The target was a transcriptional regulator of the HTH cro/C1 type.

Target sequence: MNDENTKRIFSKNLNYYLSLNNKQQNEVAKDIGENPSTLNMWCKGNSMPGLGKVQKLADYFKIGKSDLLDEKLDSDATVDASILANVELMDFIKMYNSLPVDDKSAIRQIVISLHEKNKAEPN

Starting nanobody, numbered sequentially: DVQLQESGGGLVQAGGSLRLSCAASGSILFLNLMGWWRQAPGKEREFVARIINVVRQGLADSVKGRFTISIDSAENTLALQMNRLKPEDTAVYYCFARGRRDYWGQGTQVTVSS

Predicted starting complex, target first:
């Protein structure tokens, strides 16, 4: 099952980086010079790219090849212990990460706006 | 817009350590990715390390075990701790950030002498 598990891991990672970068499959395919149907097969876990194409994707997303090839753990692996111990913040992060891209963008704009307002307030 | 400024580069003997810092002018909490890339003379710029959403670290295989990437959200900085430096680590090191746009720093020279 290693070959199937490898395709599953790559597919999960590829979809994660598409979402993180707010990119559609056809945009990425065009930008890296790849056939959109081939990239769709990678995203569905039906095939794997060769290492050269993995490197192209890594360069495109500004990550290492291992970011696409290695399984990610459920929790955030390297967070300040004080942040990890904050259950309320971790619950917020989980809910935020589950939102669609447009809703995430809206939340980010609200938080940025309020942050800038609070910086401008007198002491 | 985010502006990035690297510091901490310099000359060090092989086996030594350096700590690079990257100060950001805007909040780093909303950058999807921050990281370090390097470019040696006559070579293409290459990936060194990155941190995703201020929490998820990753390093290039060539530096795993020697380099550590970290973020100080209170100081709004990204750091790269470089230990057991080798001559092949000699390069200009660039801070990189991605949010709605890509941002690059101006670079800081790291030179490792034998």
């Amino acid at each position: 099952m290693n070959d199937e598990n490898t395709k599953r891991i790559f597919s999960k990672n590829l979809n994660y980086y598409l979402s993180l970068n707010n990119k559609q499959q056809n945009e990425v395919a065009k930008d890296i010079g790849e056939n959109p149907s081939t990239l769709n097969m990678w995203c569905k876990g039906n095939s794997m790219p060769g290492l050269g194409k993995v490197q192209k994707l890594a360069d495109y997303f500004k990550i290492g090849k291992s970011d696409l090839l290695d399984e990610k753990l459920d929790s955030d692996a390297t967070v300040d212990a004080s942040i990890l111990a904050n259950v309320e913040l971790m619950d917020f992060i989980k809910m935020y990460n589950s939102l669609p891209v447009d809703d995430k963008s809206a939340i980010r704009q609200i938080v940025i706006s309020l942050h800038e307002k609070n910086k401008a307030e007198p002491n | 817009d985010v502006q990035l400024q690297e510091s901490g580069g310099g000359l060090v003997q092989a086996g030594g350590s350096l700590r690079l810092s990257c100060a950001a002018s805007g909040s780093i909490l909303f950058l999807n990715l921050m990281g370090w890339w390097r470019q040696a003379p006559g070579k293409e710029r290459e990936f060194v390390a990155r941190i995703i959403n201020v929490v998820r670290q990753g390093l290039a295989d060539s530096v795993k075990g020697r380099f550590t990437i970290s973020i100080d959200s209170a100081e709004n900085t990204l750091a790269l701790q470089m230990n057991r430096l080798k001559p092949e680590d000699t390069a200009v090191y660039y801070c990189f950030a991605r949010g709605r746009r890509d941002y690059w720093g101006q670079g800081t020279q790291v030179t490792v002498s034998s």

All structures were modeled, and every effect on binding is a prediction rather than a measurement.

The first candidate, L31F in CDR1, left predicted binding essentially unchanged. The starting design had no reliable pose, and the new Phe31 made no consistent contact with the target. The start remained the incumbent.

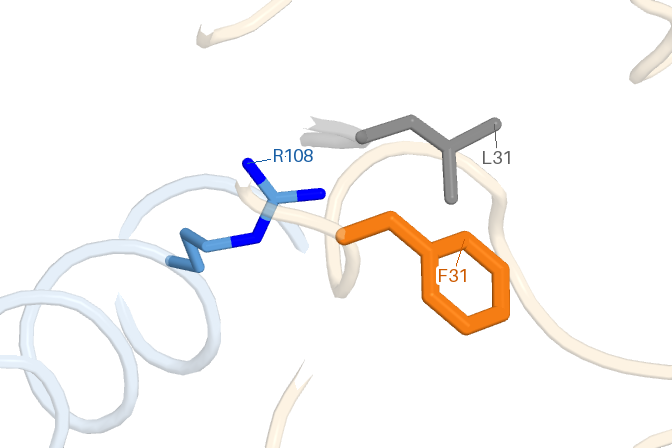
L31F near target Arg108, with the old side chain gray, the new one orange and target residues blue. Only one of the repeated predictions is pictured each time, with dashes for its possible hydrogen bonds; some don't hold up in repeat predictions, and the text doesn't count them.

F30P+N32G+N53Y+R98I, spanning all three CDRs, reduced predicted binding and was discarded. Neither design could be placed reliably on the target, so contacts offered no explanation.

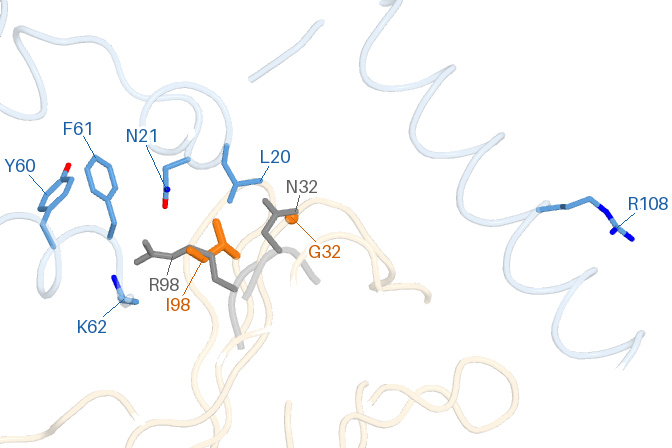
R98I and N32G with target Leu20, Asn21, Tyr60 and Lys62.

R56Y+Q57A in CDR2 improved predicted binding and became the incumbent. A pose emerged in which Tyr56 grazed target Asn97 and Ala57 lay lightly against target Asp76 and Thr78. Such marginal contacts explained little, and neither edit could be credited alone.

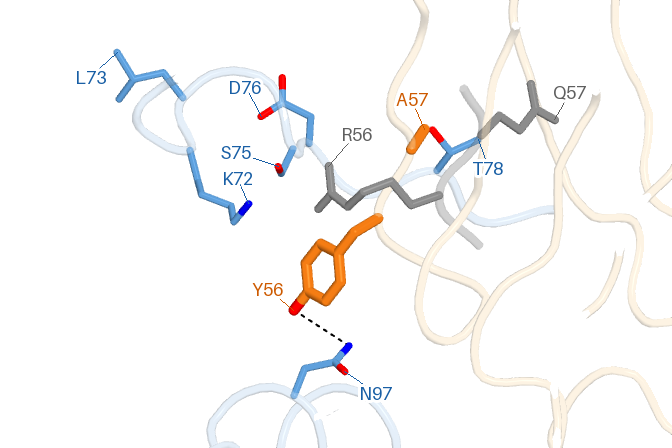
R56Y and Q57A with target Asp76, Thr78 and Asn97.

With N32D+I52L, predicted affinity was far lower, and the incumbent stood. Ile52 in CDR2 had packed against target Tyr17 and Leu20, while Asn32 in CDR1 had skimmed target Leu20 and Arg108. Altered branching or a new charge beside this hydrophobic patch may have cost the candidate its pose.

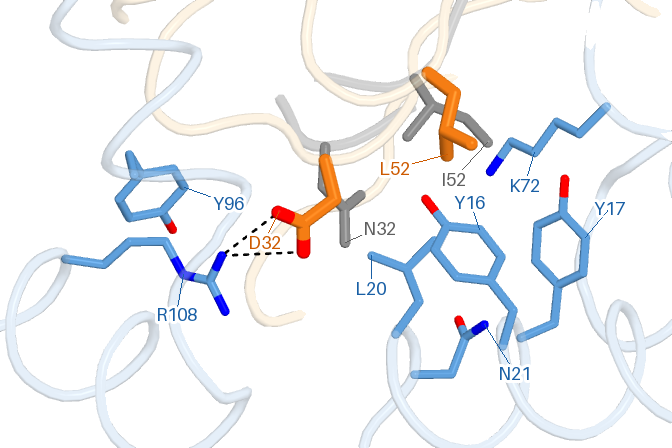
I52L and N32D with target Tyr17, Leu20 and Arg108.

F30K+L33M+R50K+F96Y was expected to hurt binding severely and was rejected. Phe30 had rested on target Val111 and Ile112, Leu33 and Phe96 on target Lys62, and Arg50 had formed a salt bridge with target Asp67. No dependable pose survived, although Lys50 retained the positive charge; the responsible edit was not isolated.

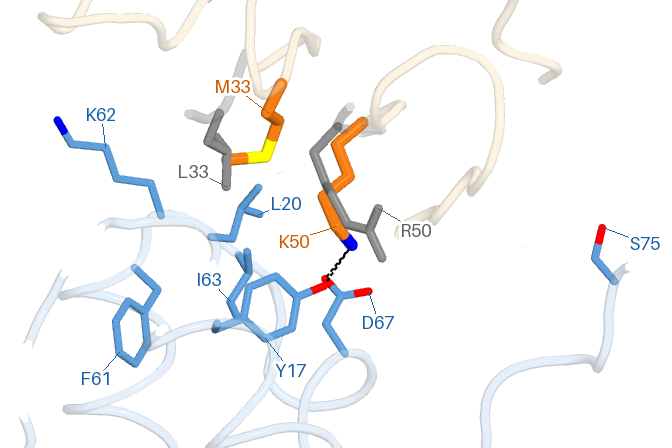
R50K and L33M with target Lys62, Ile63 and Asp67.

L59Y+F96W also gave much weaker predicted binding and was dropped. Leu59 had only brushed target Ser66, whereas Phe96 in CDR3 had packed against target Lys62. Both replacements were bulkier, so crowding was a possible cause, but no reliable pose remained to confirm it.

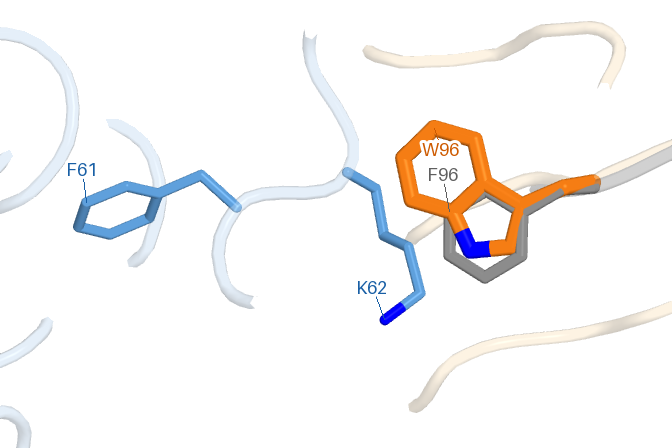
F96W, overlaid on the earlier pose, with target Phe61 and Lys62.

N53L+V54L in CDR2 greatly improved predicted binding and became the incumbent. Asn53 had only grazed target Leu20 and Asn97, and Val54 had lacked a consistent partner. In a shifted pose, Leu53 packed against target Leu20, Val79 and Lys94 and made a backbone hydrogen bond to target Asn97, while Leu54 also lay against Lys94. In CDR1, Leu29 and Asn32 gained hydrogen bonds to that lysine, and Leu29 packed on target Met95. The leucines probably suited this site because a lysine's long carbon chain, like its nonpolar neighbors, offers hydrophobic surface.

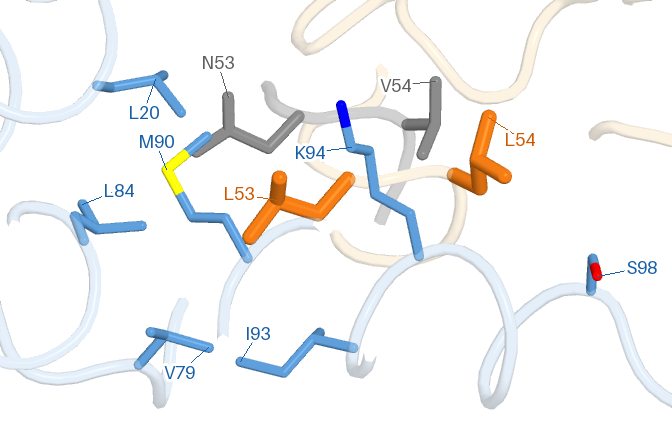
N53L and V54L with target Leu20, Val79, Ile93 and Lys94.

Y56R+R98N sharply reduced predicted binding, left no credible pose and was not kept. Tyr56 had by then settled against target Ala77 and Val79, nonpolar partners likely to prefer a ring to a charge. Arg98 in CDR3 had hydrogen-bonded to target Asn21 and the backbone of target Tyr60, despite the nearby positive charge of target Lys62. Asparagine may have been too short to replace it.

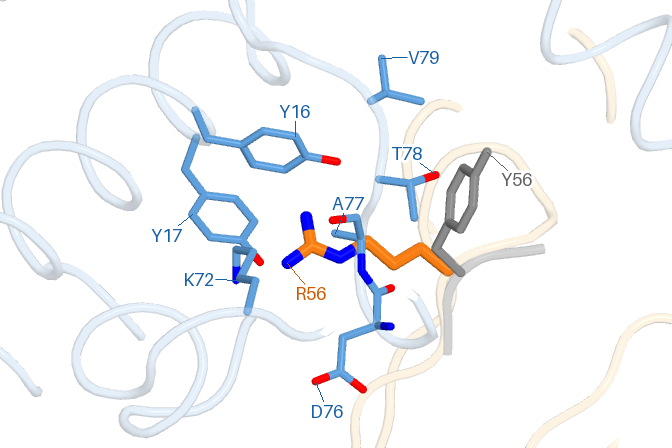
Y56R, overlaid on the earlier pose, with target Ala77, Thr78 and Val79.

Predicted affinity for L53I+F96E was far lower, and the incumbent was retained. Isoleucine kept position 53 hydrophobic but changed its shape, and glutamate replaced the ring that had packed on target Lys62. The pose was lost, so the opportunity for a salt bridge was evidently insufficient in this combination.

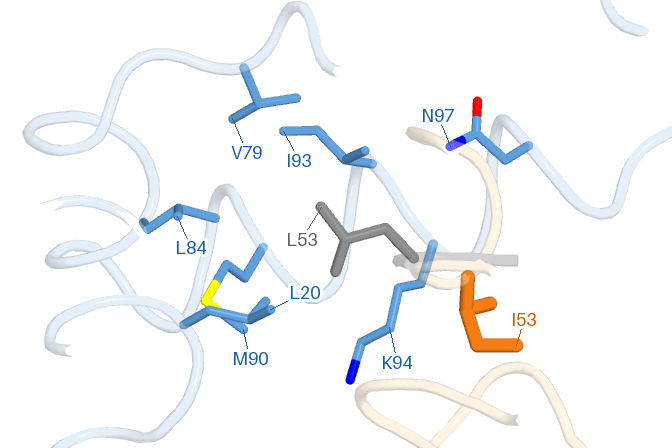
L53I, overlaid on the earlier pose, with target Leu20, Val79 and Lys94.

L33E+L53R was likewise expected to hurt greatly and was set aside. Leu33 had packed on target Lys62, and Leu53 on target Leu20, Val79 and Lys94. Placing charges at these packing positions probably carried a desolvation cost, and no reliable pose resulted.

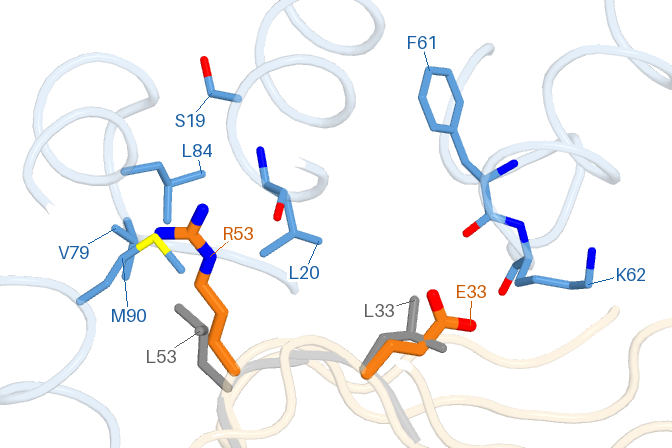
L53R and L33E, overlaid on the earlier pose, with target Leu20, Lys62 and Val79.

L33K+L53N+L54F+R98N made predicted binding much weaker and was rejected. It replaced three leucines that had packed on target Lys62 or Lys94, along with the hydrogen-bonding Arg98. Lys33 may also have repelled target Lys62, but the loss of the pose could not be traced to one edit.

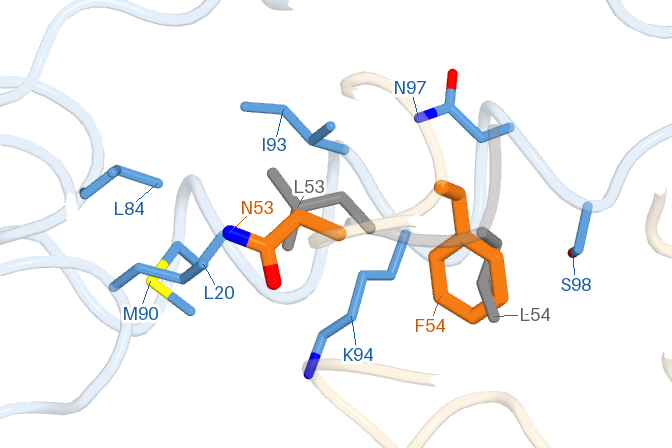
L53N and L54F, overlaid on the earlier pose, with target Leu20, Ile93 and Lys94.

The single edit L53D greatly lowered predicted affinity and was discarded. Asp53 packed only on target Asn97, giving up leucine's contacts with target Leu20, Val79 and Lys94. The pose shifted: Ala57 reached target Thr78, but Leu29 and Asn32 lost their hydrogen bonds to target Lys94, and Leu29 left target Met95. Hydrophobic packing at position 53 thus appeared to hold CDR1 in place as well.

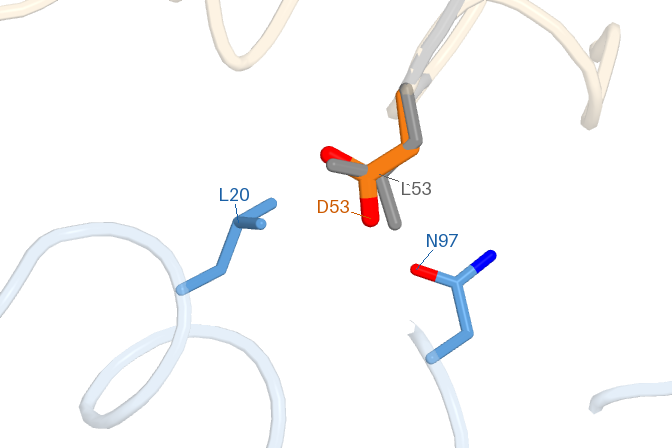
L53D with target Leu20 and Asn97, the old binder overlaid on the new pose.

For L29M+N32A+R50D+L54T, predicted binding was far weaker, and the incumbent stayed. No dependable pose remained. Ala32 could not reproduce the hydrogen bonds from Asn32 to target Lys94 and the backbone of target Leu20, and Asp50 put a negative charge where Arg50 had paired with target Asp67. Either was a plausible cause, though the edits at 29 and 54 also altered residues touching target Lys94.

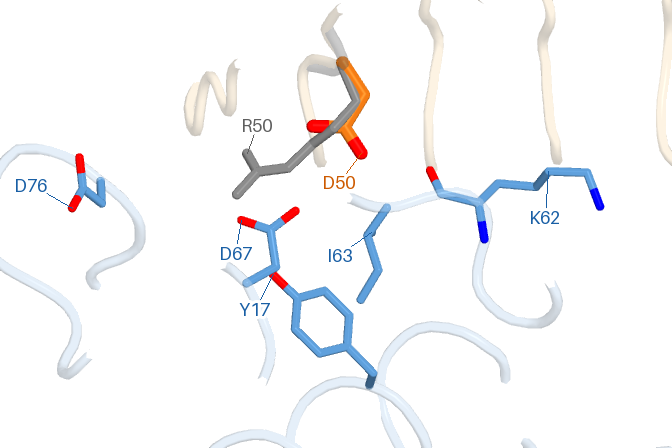
R50D, overlaid on the earlier pose, with target Lys62, Ile63 and Asp67.

V55N in CDR2 was expected to help and became the incumbent. Like valine, Asn55 packed against target Asn97, and Leu53 gained a contact with target Ile93. A polar side chain may have suited this polar neighbor better, although no new hydrogen bond appeared.

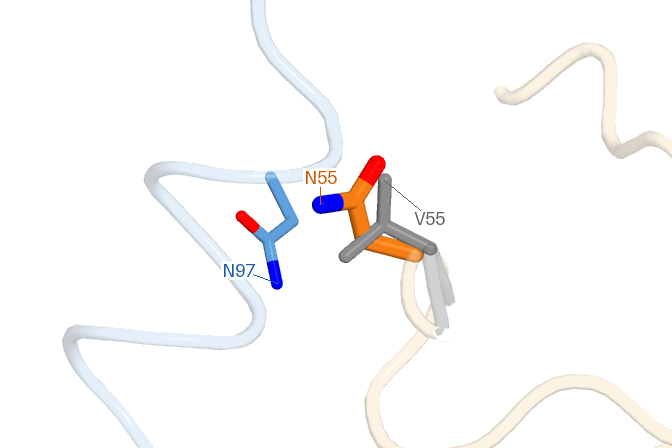
V55N with target Asn97.

I52V+N55S left predicted affinity about the same and was not carried forward. Val52 kept the contact with target Leu20 but exchanged target Tyr17 for Tyr16, while Ser55 still lay against target Asn97. Tyr56 lost its contact with target Val79. Smaller side chains of similar character seemed to be tolerated here.

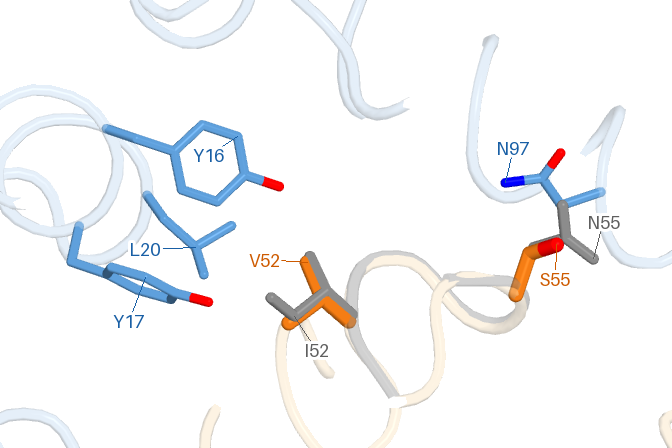
I52V and N55S with target Tyr16, Tyr17, Leu20 and Asn97.

L29M+F30V+L31F+A57R gave stronger predicted binding and replaced the incumbent. Met29 preserved the backbone hydrogen bond to target Lys94 and the packing on target Met95, and added packing on Lys94, perhaps through its flexible side chain. Positions 30 and 31 still only brushed that lysine, and position 57 still had no consistent partner. Leu33 regained packing on target Lys62, while Leu53 lost its packing on target Leu20 and Asn32 its hydrogen bond to that residue's backbone. These mixed changes did not identify which edit helped.

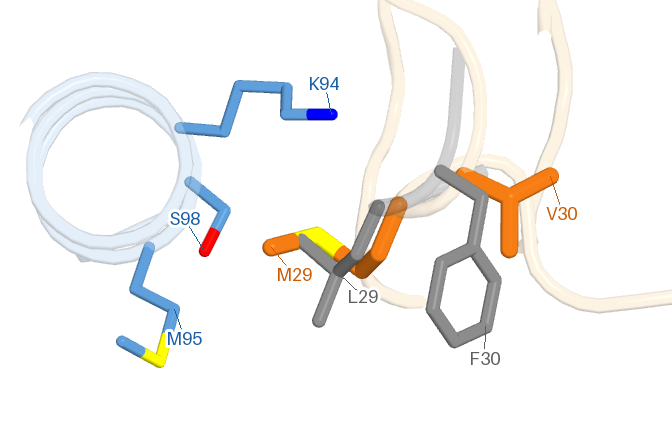
L29M and F30V with target Lys94, Met95 and Ser98.

R50I+L53G reduced predicted binding drastically and was rejected. Isoleucine could not form the salt bridge to target Asp67, and glycine had no side chain to pack on target Ile93 and Lys94. Removing both anchors probably explained the absence of a reliable pose.

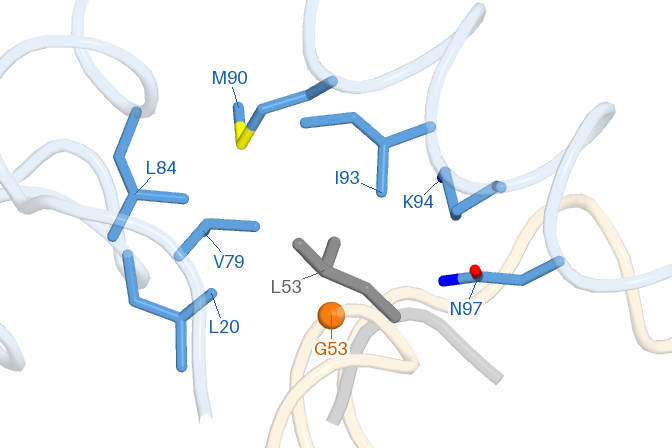
L53G, overlaid on the earlier pose, with target Ile93, Lys94 and Asn97.

The best design carried L29M+F30V+L31F+N53L+V54L+V55N+R56Y+Q57R. It had a confidently modeled interface and far stronger predicted binding than the start.

Final sequence: DVQLQESGGGLVQAGGSLRLSCAASGSIMVFNLMGWWRQAPGKEREFVARIILLNYRGLADSVKGRFTISIDSAENTLALQMNRLKPEDTAVYYCFARGRRDYWGQGTQVTVSS

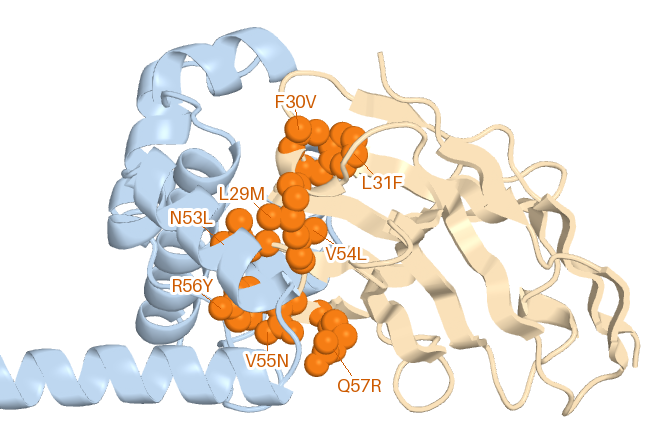
The final complex, with the target pale blue, the binder pale orange and side chains differing from the start as orange spheres.

Overall, the predictions favored hydrophobic packing around two target lysines. Binder Leu53, Leu54 and Met29 surrounded target Lys94, with Leu53 also reaching target Ile93 and Met29 reaching target Met95. Binder Leu33 and Phe96, with framework Trp37 and Trp104, packed on target Lys62, and framework Phe47 lay on target Ile63 and Gly64. The binder also did well with a branched hydrophobic residue at 52 against target Leu20, a small polar residue at 55 beside target Asn97, and tyrosine at 56 against target Ala77 and Thr78. Its polar anchors were Arg50 to target Asp67, Asn32 to target Lys94, and Arg98 to target Asn21 and the Tyr60 backbone.

The predictions argued most directly against aspartate at binder position 53. They also disfavored other replacements of Leu53, charges at 33, and changes to Asn32, Arg50, Phe96 or Arg98, although that evidence came only from combined edits.